Shaping a nanobody against a Rap1a immunity protein domain

The target is a Rap1a immunity protein domain-containing protein from Methylocystis echinoides. Its site combines a largely hydrophobic helical surface, edged by lysine and arginine, with neighbouring loops.

Target sequence: MVTRRRSSLAFALATALILCSGEAFSEDVFNGNRMYNLCTTGKSNPAVKSHATTYVSGVLNTLQLVQSSKSFPKLVCLPDGVTYEQAVDIFCKYLEQNPEQRSKNSAILIVASLARAFPCPN

Starting nanobody: QVQLQESGGGLVQPGGSLRLSCAASGRIKDILYTSWFRQAPGKEREFVATALFDGVTKFYADSVQGRFTVSRDNAKNTVYLQMNSLKPEDTAVYYCAIFGLDYSGRFELYWGQGTQVTVSS

Predicted structure:
Amino acid sequence: MVTRRRSSLAFALATALILCSGEAFSEDVFNGNRMYNLCTTGKSNPAVKSHATTYVSGVLNTLQLVQSSKSFPKLVCLPDGVTYEQAVDIFCKYLEQNPEQRSKNSAILIVASLARAFPCPN
Amino acid sequence: QVQLQESGGGLVQPGGSLRLSCAASGRIKDILYTSWFRQAPGKEREFVATALFDGVTKFYADSVQGRFTVSRDNAKNTVYLQMNSLKPEDTAVYYCAIFGLDYSGRFELYWGQGTQVTVSS
């Protein structure tokens, strides 16, 4: 047990790494990589497609609510006839074409992709 | 804690130019956008310009379209507002703002303290 200090240090380092990586509230847990998985899996699984659509719809509905305030810039202006399914397709295409961005927060990527596709006049 | 510092305001004649800078100290995990707002005396704060993190997607108020340009220098962590063809109506305190995700997982809107721009003959 004379090596307890070295063994304890090795166990402490391994334990610390596991605990740090195990934090469930990290922004990395729900990022563009996870949403890209929903995009690809959803092509053959209606429940996964519904999950992706619901998430995208929630982000967009919240954005439209806050954009009604003059204190928040208008970033996304959906034309008449755009559906949430179309919005998901645009977002999923953005993730496919921009793999270097997938580590960013999913809500940020949804807003940015749709602001590029449907910019507001002004 | 993130702090924003504006600079580059001042007094300028009509038709002149100014470049405002906004330097961010501290770290923001993911930036969605940087914006410029302005507030004239007795008026509500109004939107001027926004740039998304992609460096391509930008929005301008109608009153400044074609005269103002927003840009970002990622190496300096600094946002700029180039203001050309200035008019007396552009006289205001200009504020920069950054909207993004902090390292605790919260979306935060960070504001600078403002810089005065005065356009008069």

Numbering runs sequentially along each chain, without an antibody scheme, and CDR1, CDR2 and CDR3 are the nanobody's binding loops. Nothing here is measured: structures and outcomes alike are computed. Each design makes replacements in the running best, initially the starting nanobody, and is compared with it.

1. Problem: Would a design with Thr57→Ser and Lys58→Leu, both in CDR2, be predicted to engage the target better than the running best? Solution: Yes, predicted binding is better. Thr57 rests on the target's Ala115, whereas the smaller serine only grazes Ala112, Ala115 and Arg116. Neither residue at position 58 makes a steady contact, but the binder's Val56 now packs against the target's Arg116. The loop may settle more closely, though neither replacement can be credited alone. Both carry forward into the running best.

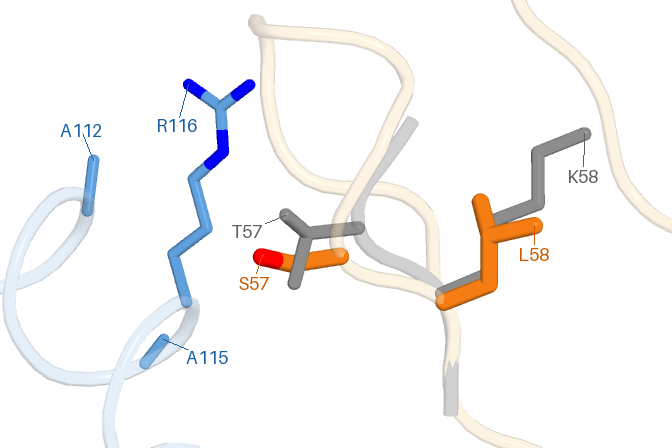
Thr57→Ser and Lys58→Leu near the target's Ala112, Ala115 and Arg116, with old side chains gray, new ones orange and target residues blue. Each close-up shows one of several predicted models, with close polar atoms joined by dashes; the text goes by what most predictions agree on, which may be fewer bonds.

2. Problem: Would the Phe53→Met design, changed in CDR2, be expected to bind better or worse than the running best? Solution: Far worse, by prediction. Phe53 lies against the target's Lys104, Ile108 and Ala112; with methionine, the binder has no reliable placement. Methionine is also hydrophobic, but a flexible chain probably cannot stand in for a broad, rigid ring. Phe53 stays.

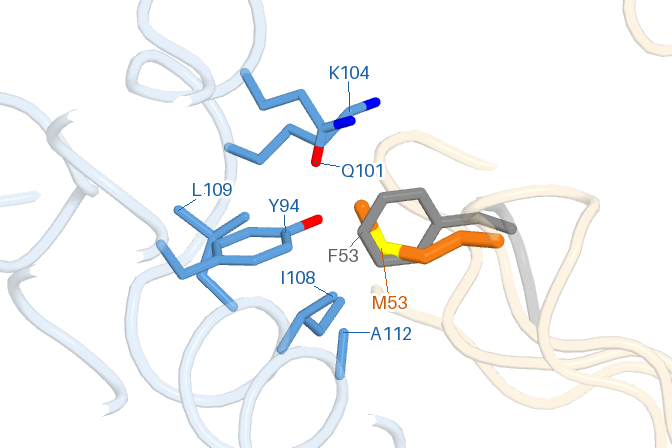
Phe53→Met with the target's Lys104, Ile108 and Ala112.

3. Problem: Would Leu101→Tyr in CDR3 hurt the binder's modelled grip on the target? Solution: No, predicted binding holds about steady. Leucine touches the target's Asn105, and the longer tyrosine keeps that contact while reaching the target's Val29. The position seems to have room for a ring without rewarding it. The running best is unchanged.

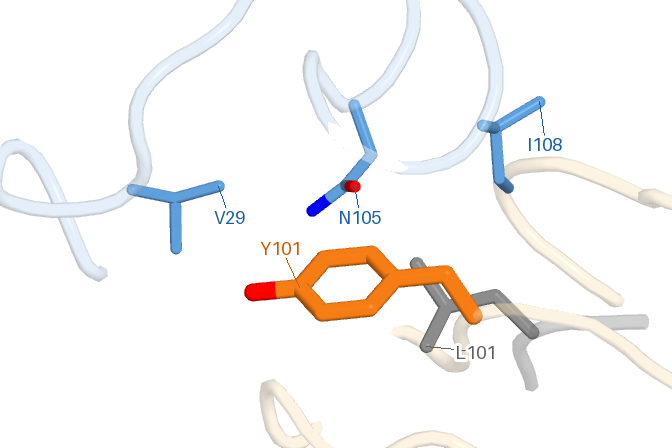
Leu101→Tyr beside the target's Val29, Asn105 and Ile108.

4. Problem: What is the call on Leu32→Met in CDR1 together with Phe53→Met: keep, cut or indifferent? Solution: Cut; predicted binding worsens sharply. Leu32 sits on the target's Ile108 and Val111, sharing Ile108 with the binder's Phe53, and the double replacement leaves the complex uncertain. Phe53→Met already causes a large loss alone, so this design says little about methionine at position 32.

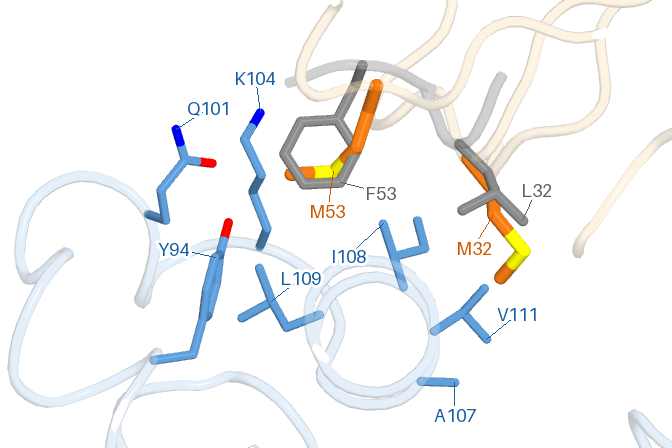
Leu32→Met and Phe53→Met near the target's Lys104, Ile108 and Val111.

5. Problem: Compared with the running best, does a design with Asp30→Met in CDR1 and Asp54→Trp in CDR2 have improved predicted binding? Solution: No, predicted binding declines steeply. Asp30 packs against the target's Lys104 and hydrogen-bonds to the backbone of Asn105, while Asp54 just brushes Arg116. The new design has no dependable pose. Both replacements swap an acid near a basic residue for hydrophobic bulk, and either could be responsible. Both are dropped.

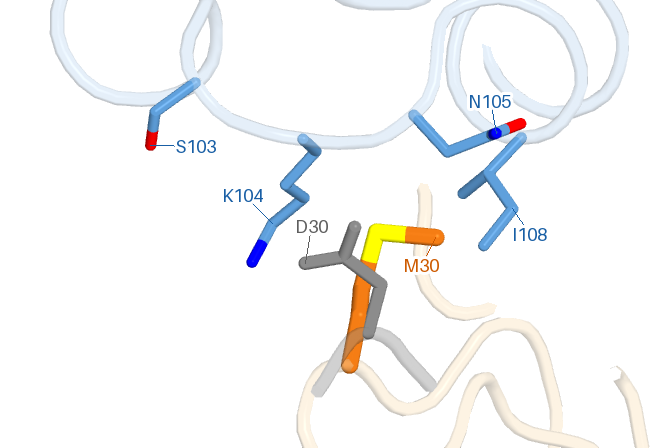
Asp30→Met laid onto the earlier design's pose, near the target's Lys104, Asn105 and Ile108.

6. Problem: Would Tyr33→Pro in CDR1 be preferred over the running best for engaging the target? Solution: No, the running best is predicted to bind far better. Tyr33 covers the target's Pro73 and Leu75; with proline, no convincing complex emerges. Proline lacks the aromatic ring's reach and restricts the backbone, so it may both uncover this hydrophobic patch and distort the binder.

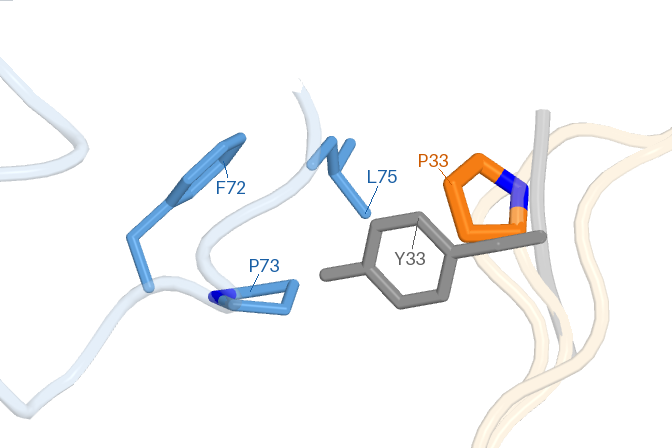
Tyr33→Pro laid onto the earlier design's pose, beside the target's Phe72, Pro73 and Leu75.

7. Problem: Would the Tyr33→Asp design be expected to bind better or worse than the running best? Solution: Worse, in the prediction. Tyrosine's packing on the target's Pro73 and Leu75 shrinks to a faint touch on Leu75. A short, charged side chain likely covers too little of this nonpolar surface and gains nothing for the water it sheds. Tyr33 stays.

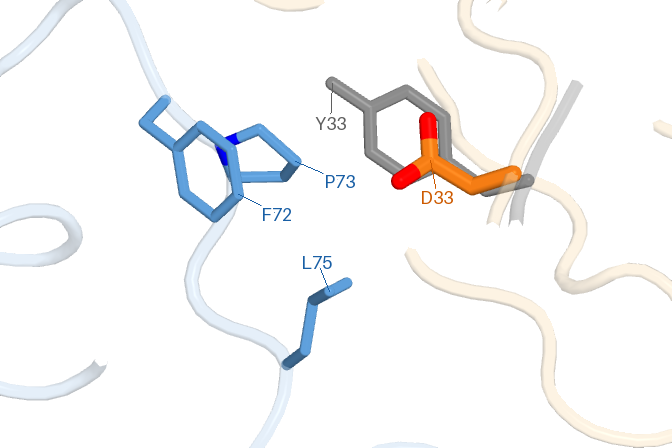
Tyr33→Asp with the target's Phe72, Pro73 and Leu75.

8. Problem: Would Asp30→Gly, combined with Phe59→Met in CDR2, hurt the binder's modelled grip? Solution: Yes, predicted binding weakens greatly. Asp30 engages the target's Lys104 and Asn105, and Phe59 leans on Leu75, but the new design cannot be placed with confidence. Glycine removes the acidic side chain and may loosen CDR1, while methionine gives up a ring. Their effects cannot be separated, and neither is kept.

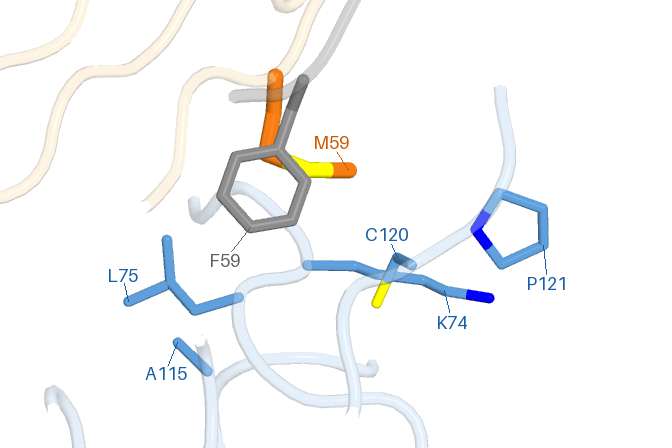
Phe59→Met near the target's Lys74, Leu75 and Cys120.

9. Problem: What is the call on Leu52→Ile in CDR2: keep, cut or indifferent? Solution: Keep; predicted binding improves. Both side chains pack between the target's Leu75 and Ala112, so the contacts do not explain the gain. Isoleucine branches closer to the backbone, which may fit this hydrophobic gap better or steady the loop. This design becomes the running best.

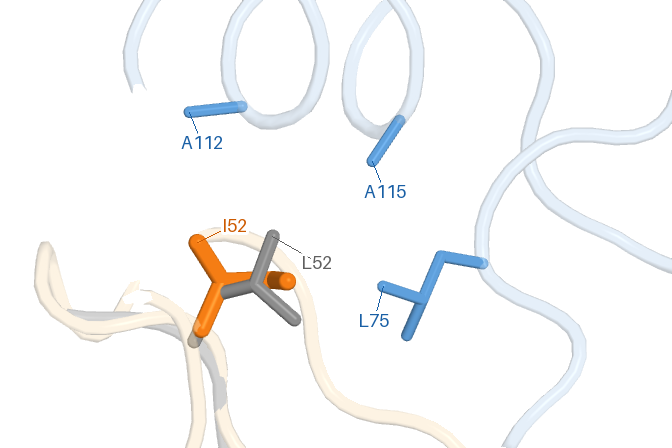
Leu52→Ile among the target's Leu75, Ala112 and Ala115.

10. Problem: Compared with the running best, does Asp54→Glu improve predicted binding? Solution: No, predicted binding falls a long way. In the current running best, Asp54 forms a salt bridge with the target's Arg116; with glutamate, the pose becomes unreliable. The charge is the same, so the extra length may misplace the carboxylate or disturb the CDR2 turn. Asp54 stays.

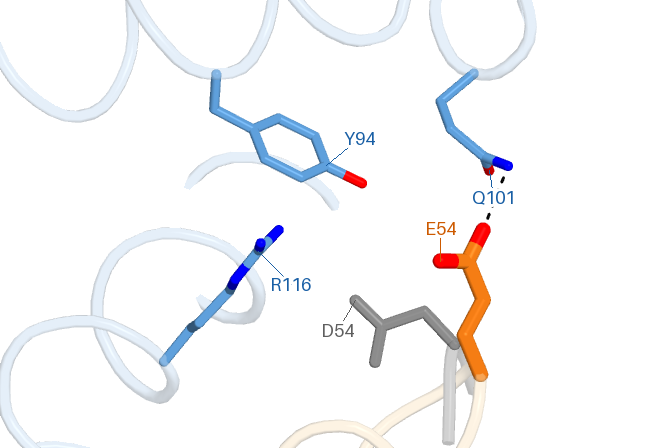
Asp54→Glu near the target's Tyr94, Gln101 and Arg116.

11. Problem: Would Phe59→Trp be preferred over the running best for engaging the target? Solution: No; neither is predicted to bind better. Phenylalanine contacts the target's Leu75 and Pro119. Tryptophan keeps Leu75 but trades Pro119 for Cys120, packing against it and hydrogen-bonding to its backbone. The exchange appears roughly even, and Phe59 stays.

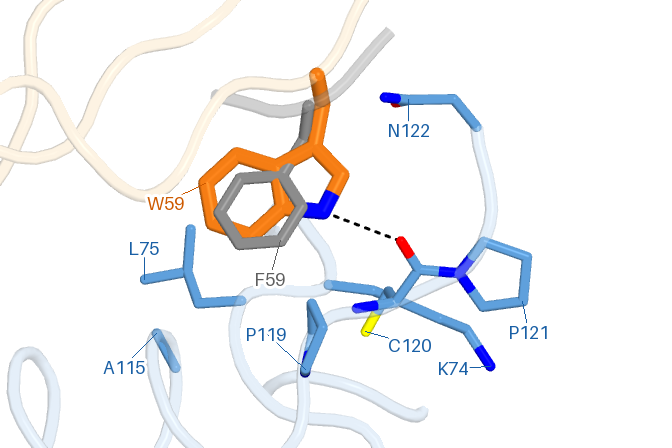
Phe59→Trp beside the target's Leu75, Pro119 and Cys120.

12. Problem: Would the Phe53→Ile design be expected to bind better or worse than the running best? Solution: Far worse, as modelled. The ring's packing on the target's Lys104, Ile108 and Ala112 gives way to an uncertain pose. Isoleucine is hydrophobic but shorter and branched, and probably cannot span the same surface. As with methionine, hydrophobicity alone seems insufficient, so Phe53 remains.

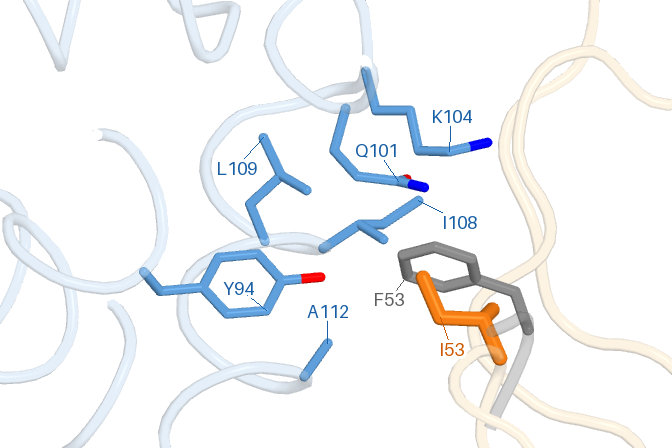
Phe53→Ile with the target's Lys104, Ile108 and Ala112.

13. Problem: Would Tyr33→Lys hurt the binder's modelled grip? Solution: Yes, predicted binding is much weaker. Tyr33 now lies against the target's Phe72 as well as Pro73 and Leu75, whereas the lysine design finds no trustworthy placement. Like aspartate, lysine brings charge to a nonpolar patch and offers no flat face, which may explain why both fare poorly. It is discarded.

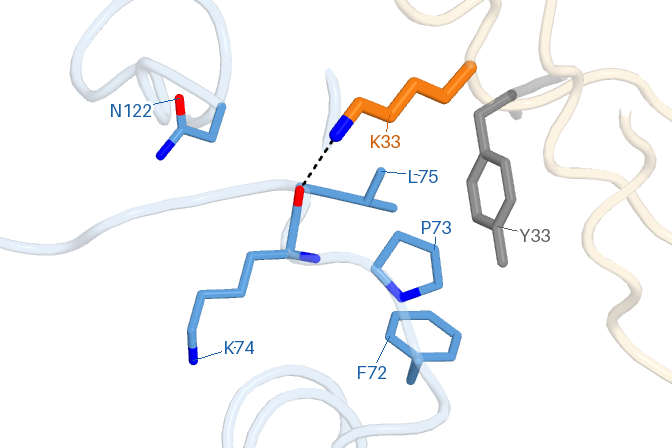
Tyr33→Lys near the target's Phe72, Pro73 and Leu75.

14. Problem: What is the call on Asp30→Thr: keep, cut or indifferent? Solution: Cut; predicted binding worsens greatly. Aspartate sits against the target's Lys104 and hydrogen-bonds to the Asn105 backbone; with threonine, the binder's position is unresolved. A neutral, branched side chain may not reproduce that arrangement. This design isolates position 30, suggesting that losing Asp30 could also account for the results of designs 5 and 8.

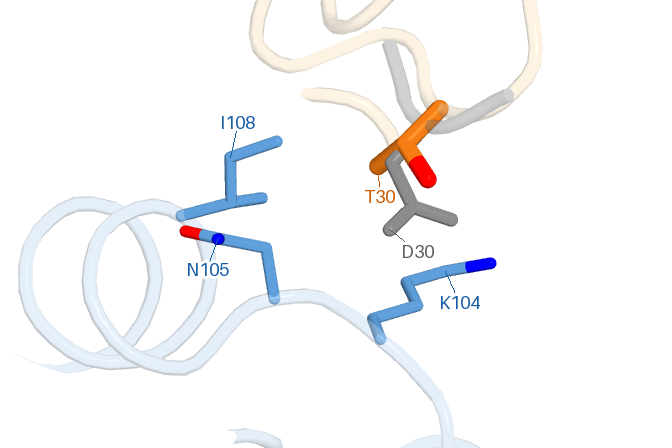
Asp30→Thr laid onto the earlier design's pose, by the target's Lys104, Asn105 and Ile108.

15. Problem: Compared with the running best, does Phe53→Arg improve predicted binding? Solution: No, predicted binding drops sharply. Phenylalanine's seat on the target's Lys104, Ile108 and Ala112 is replaced by no firm pose. Arginine has a flat tip, but it is flexible and positively charged, a likely mismatch for hydrophobic residues flanked by a lysine. The running best stands.

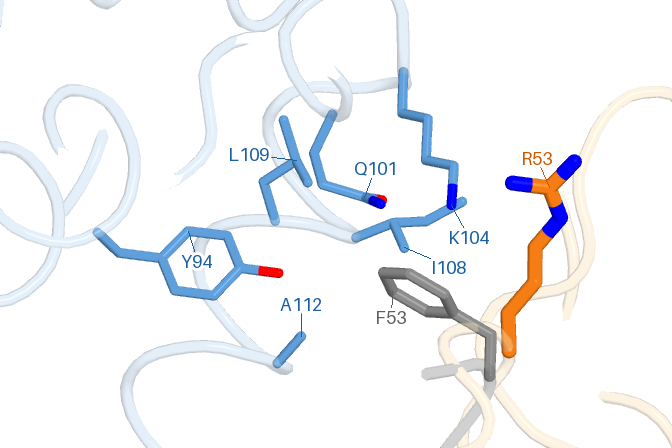
Phe53→Arg with the target's Lys104, Ile108 and Ala112.

16. Problem: Would Phe53→Lys be preferred over the running best for engaging the target? Solution: No, the running best is predicted to bind far better. Again the complex is uncertain without the ring on the target's Lys104, Ile108 and Ala112. Charge may contribute, but neutral methionine and isoleucine also fare very poorly, so losing the ring's shape is the likelier common cause.

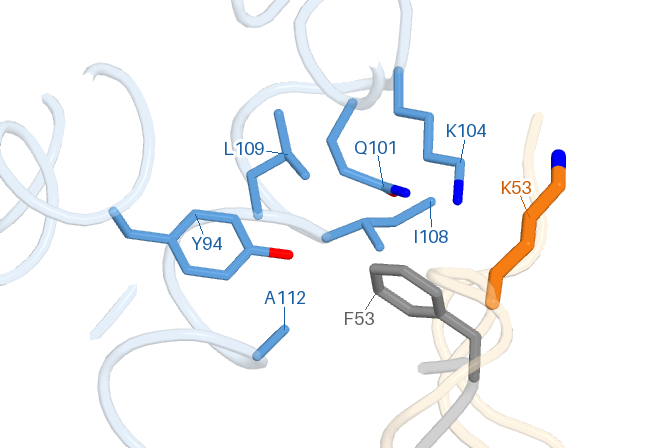
Phe53→Lys with the target's Lys104, Ile108 and Ala112.

17. Problem: Would the Tyr33→Phe design be expected to bind better or worse than the running best? Solution: Far better, by prediction. The ring still packs on the target's Phe72, Pro73 and Leu75. Elsewhere, the binder's Asp30 gains contact with the target's Ile108, and its framework residue Phe37 meets Ser71 and Phe72. Removing the hydroxyl plausibly avoids burying a polar group and lets the surfaces close together. This design becomes the running best.

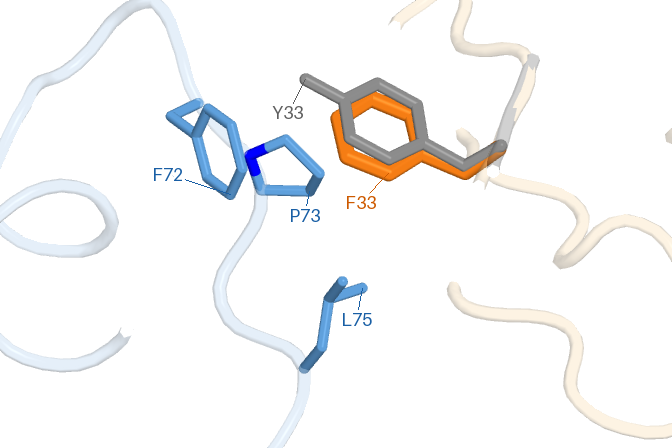
Tyr33→Phe against the target's Phe72, Pro73 and Leu75.

18. Problem: Would Phe59→Arg together with Leu101→Ile hurt the binder's modelled grip? Solution: No, predicted binding stays about level. Arg59 gives up phenylalanine's packing on the target's Leu75 and Pro119, instead touching Cys120 and hydrogen-bonding to the backbones of Lys74 and Pro121. Ile101 keeps the target's Asn105 and adds Ile108. However, the binder's Asp30 loses Ile108, and its Phe37 loses Phe72. Gains and losses may cancel, and neither replacement carries forward.

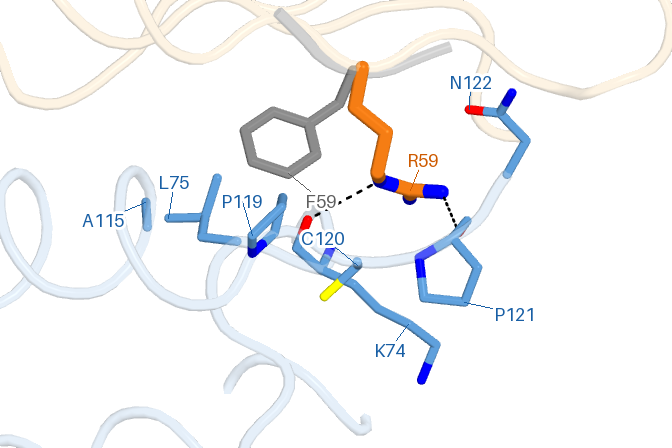
Phe59→Arg near the target's Lys74, Leu75, Cys120 and Pro121.

The overall best is design 17, carrying Tyr33→Phe, Leu52→Ile, Thr57→Ser and Lys58→Leu. It has a confidently modelled interface and is predicted to bind far better than the starting nanobody.

Final nanobody: QVQLQESGGGLVQPGGSLRLSCAASGRIKDILFTSWFRQAPGKEREFVATAIFDGVSLFYADSVQGRFTVSRDNAKNTVYLQMNSLKPEDTAVYYCAIFGLDYSGRFELYWGQGTQVTVSS

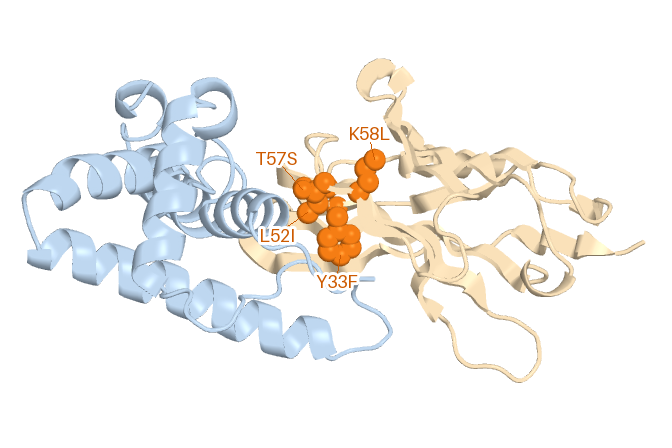
The whole final complex, with the target pale blue, the binder pale orange and side chains that differ from the start as orange spheres.

For this target, the predictions favor a hydrophobic centre built on two binder phenylalanines: Phe33 against the target's Phe72, Pro73 and Leu75, and Phe53 against its Gln101, Lys104, Ile108 and Ala112. The binder's Ile52, preferred to leucine, links those patches. Two binder aspartates appear to secure the edges, Asp30 at the target's Lys104 and Asn105, and Asp54 at Arg116. Ser57 and Leu58 are favored as a pair, while binder positions 59 and 101 tolerate some variation without predicted gain.

The predictions argue against proline, charge or tyrosine's hydroxyl at binder position 33, and against flexible or branched substitutes for the ring at 53. They also favor leaving both aspartates intact, since even threonine at 30 or glutamate at 54 brings a large predicted loss.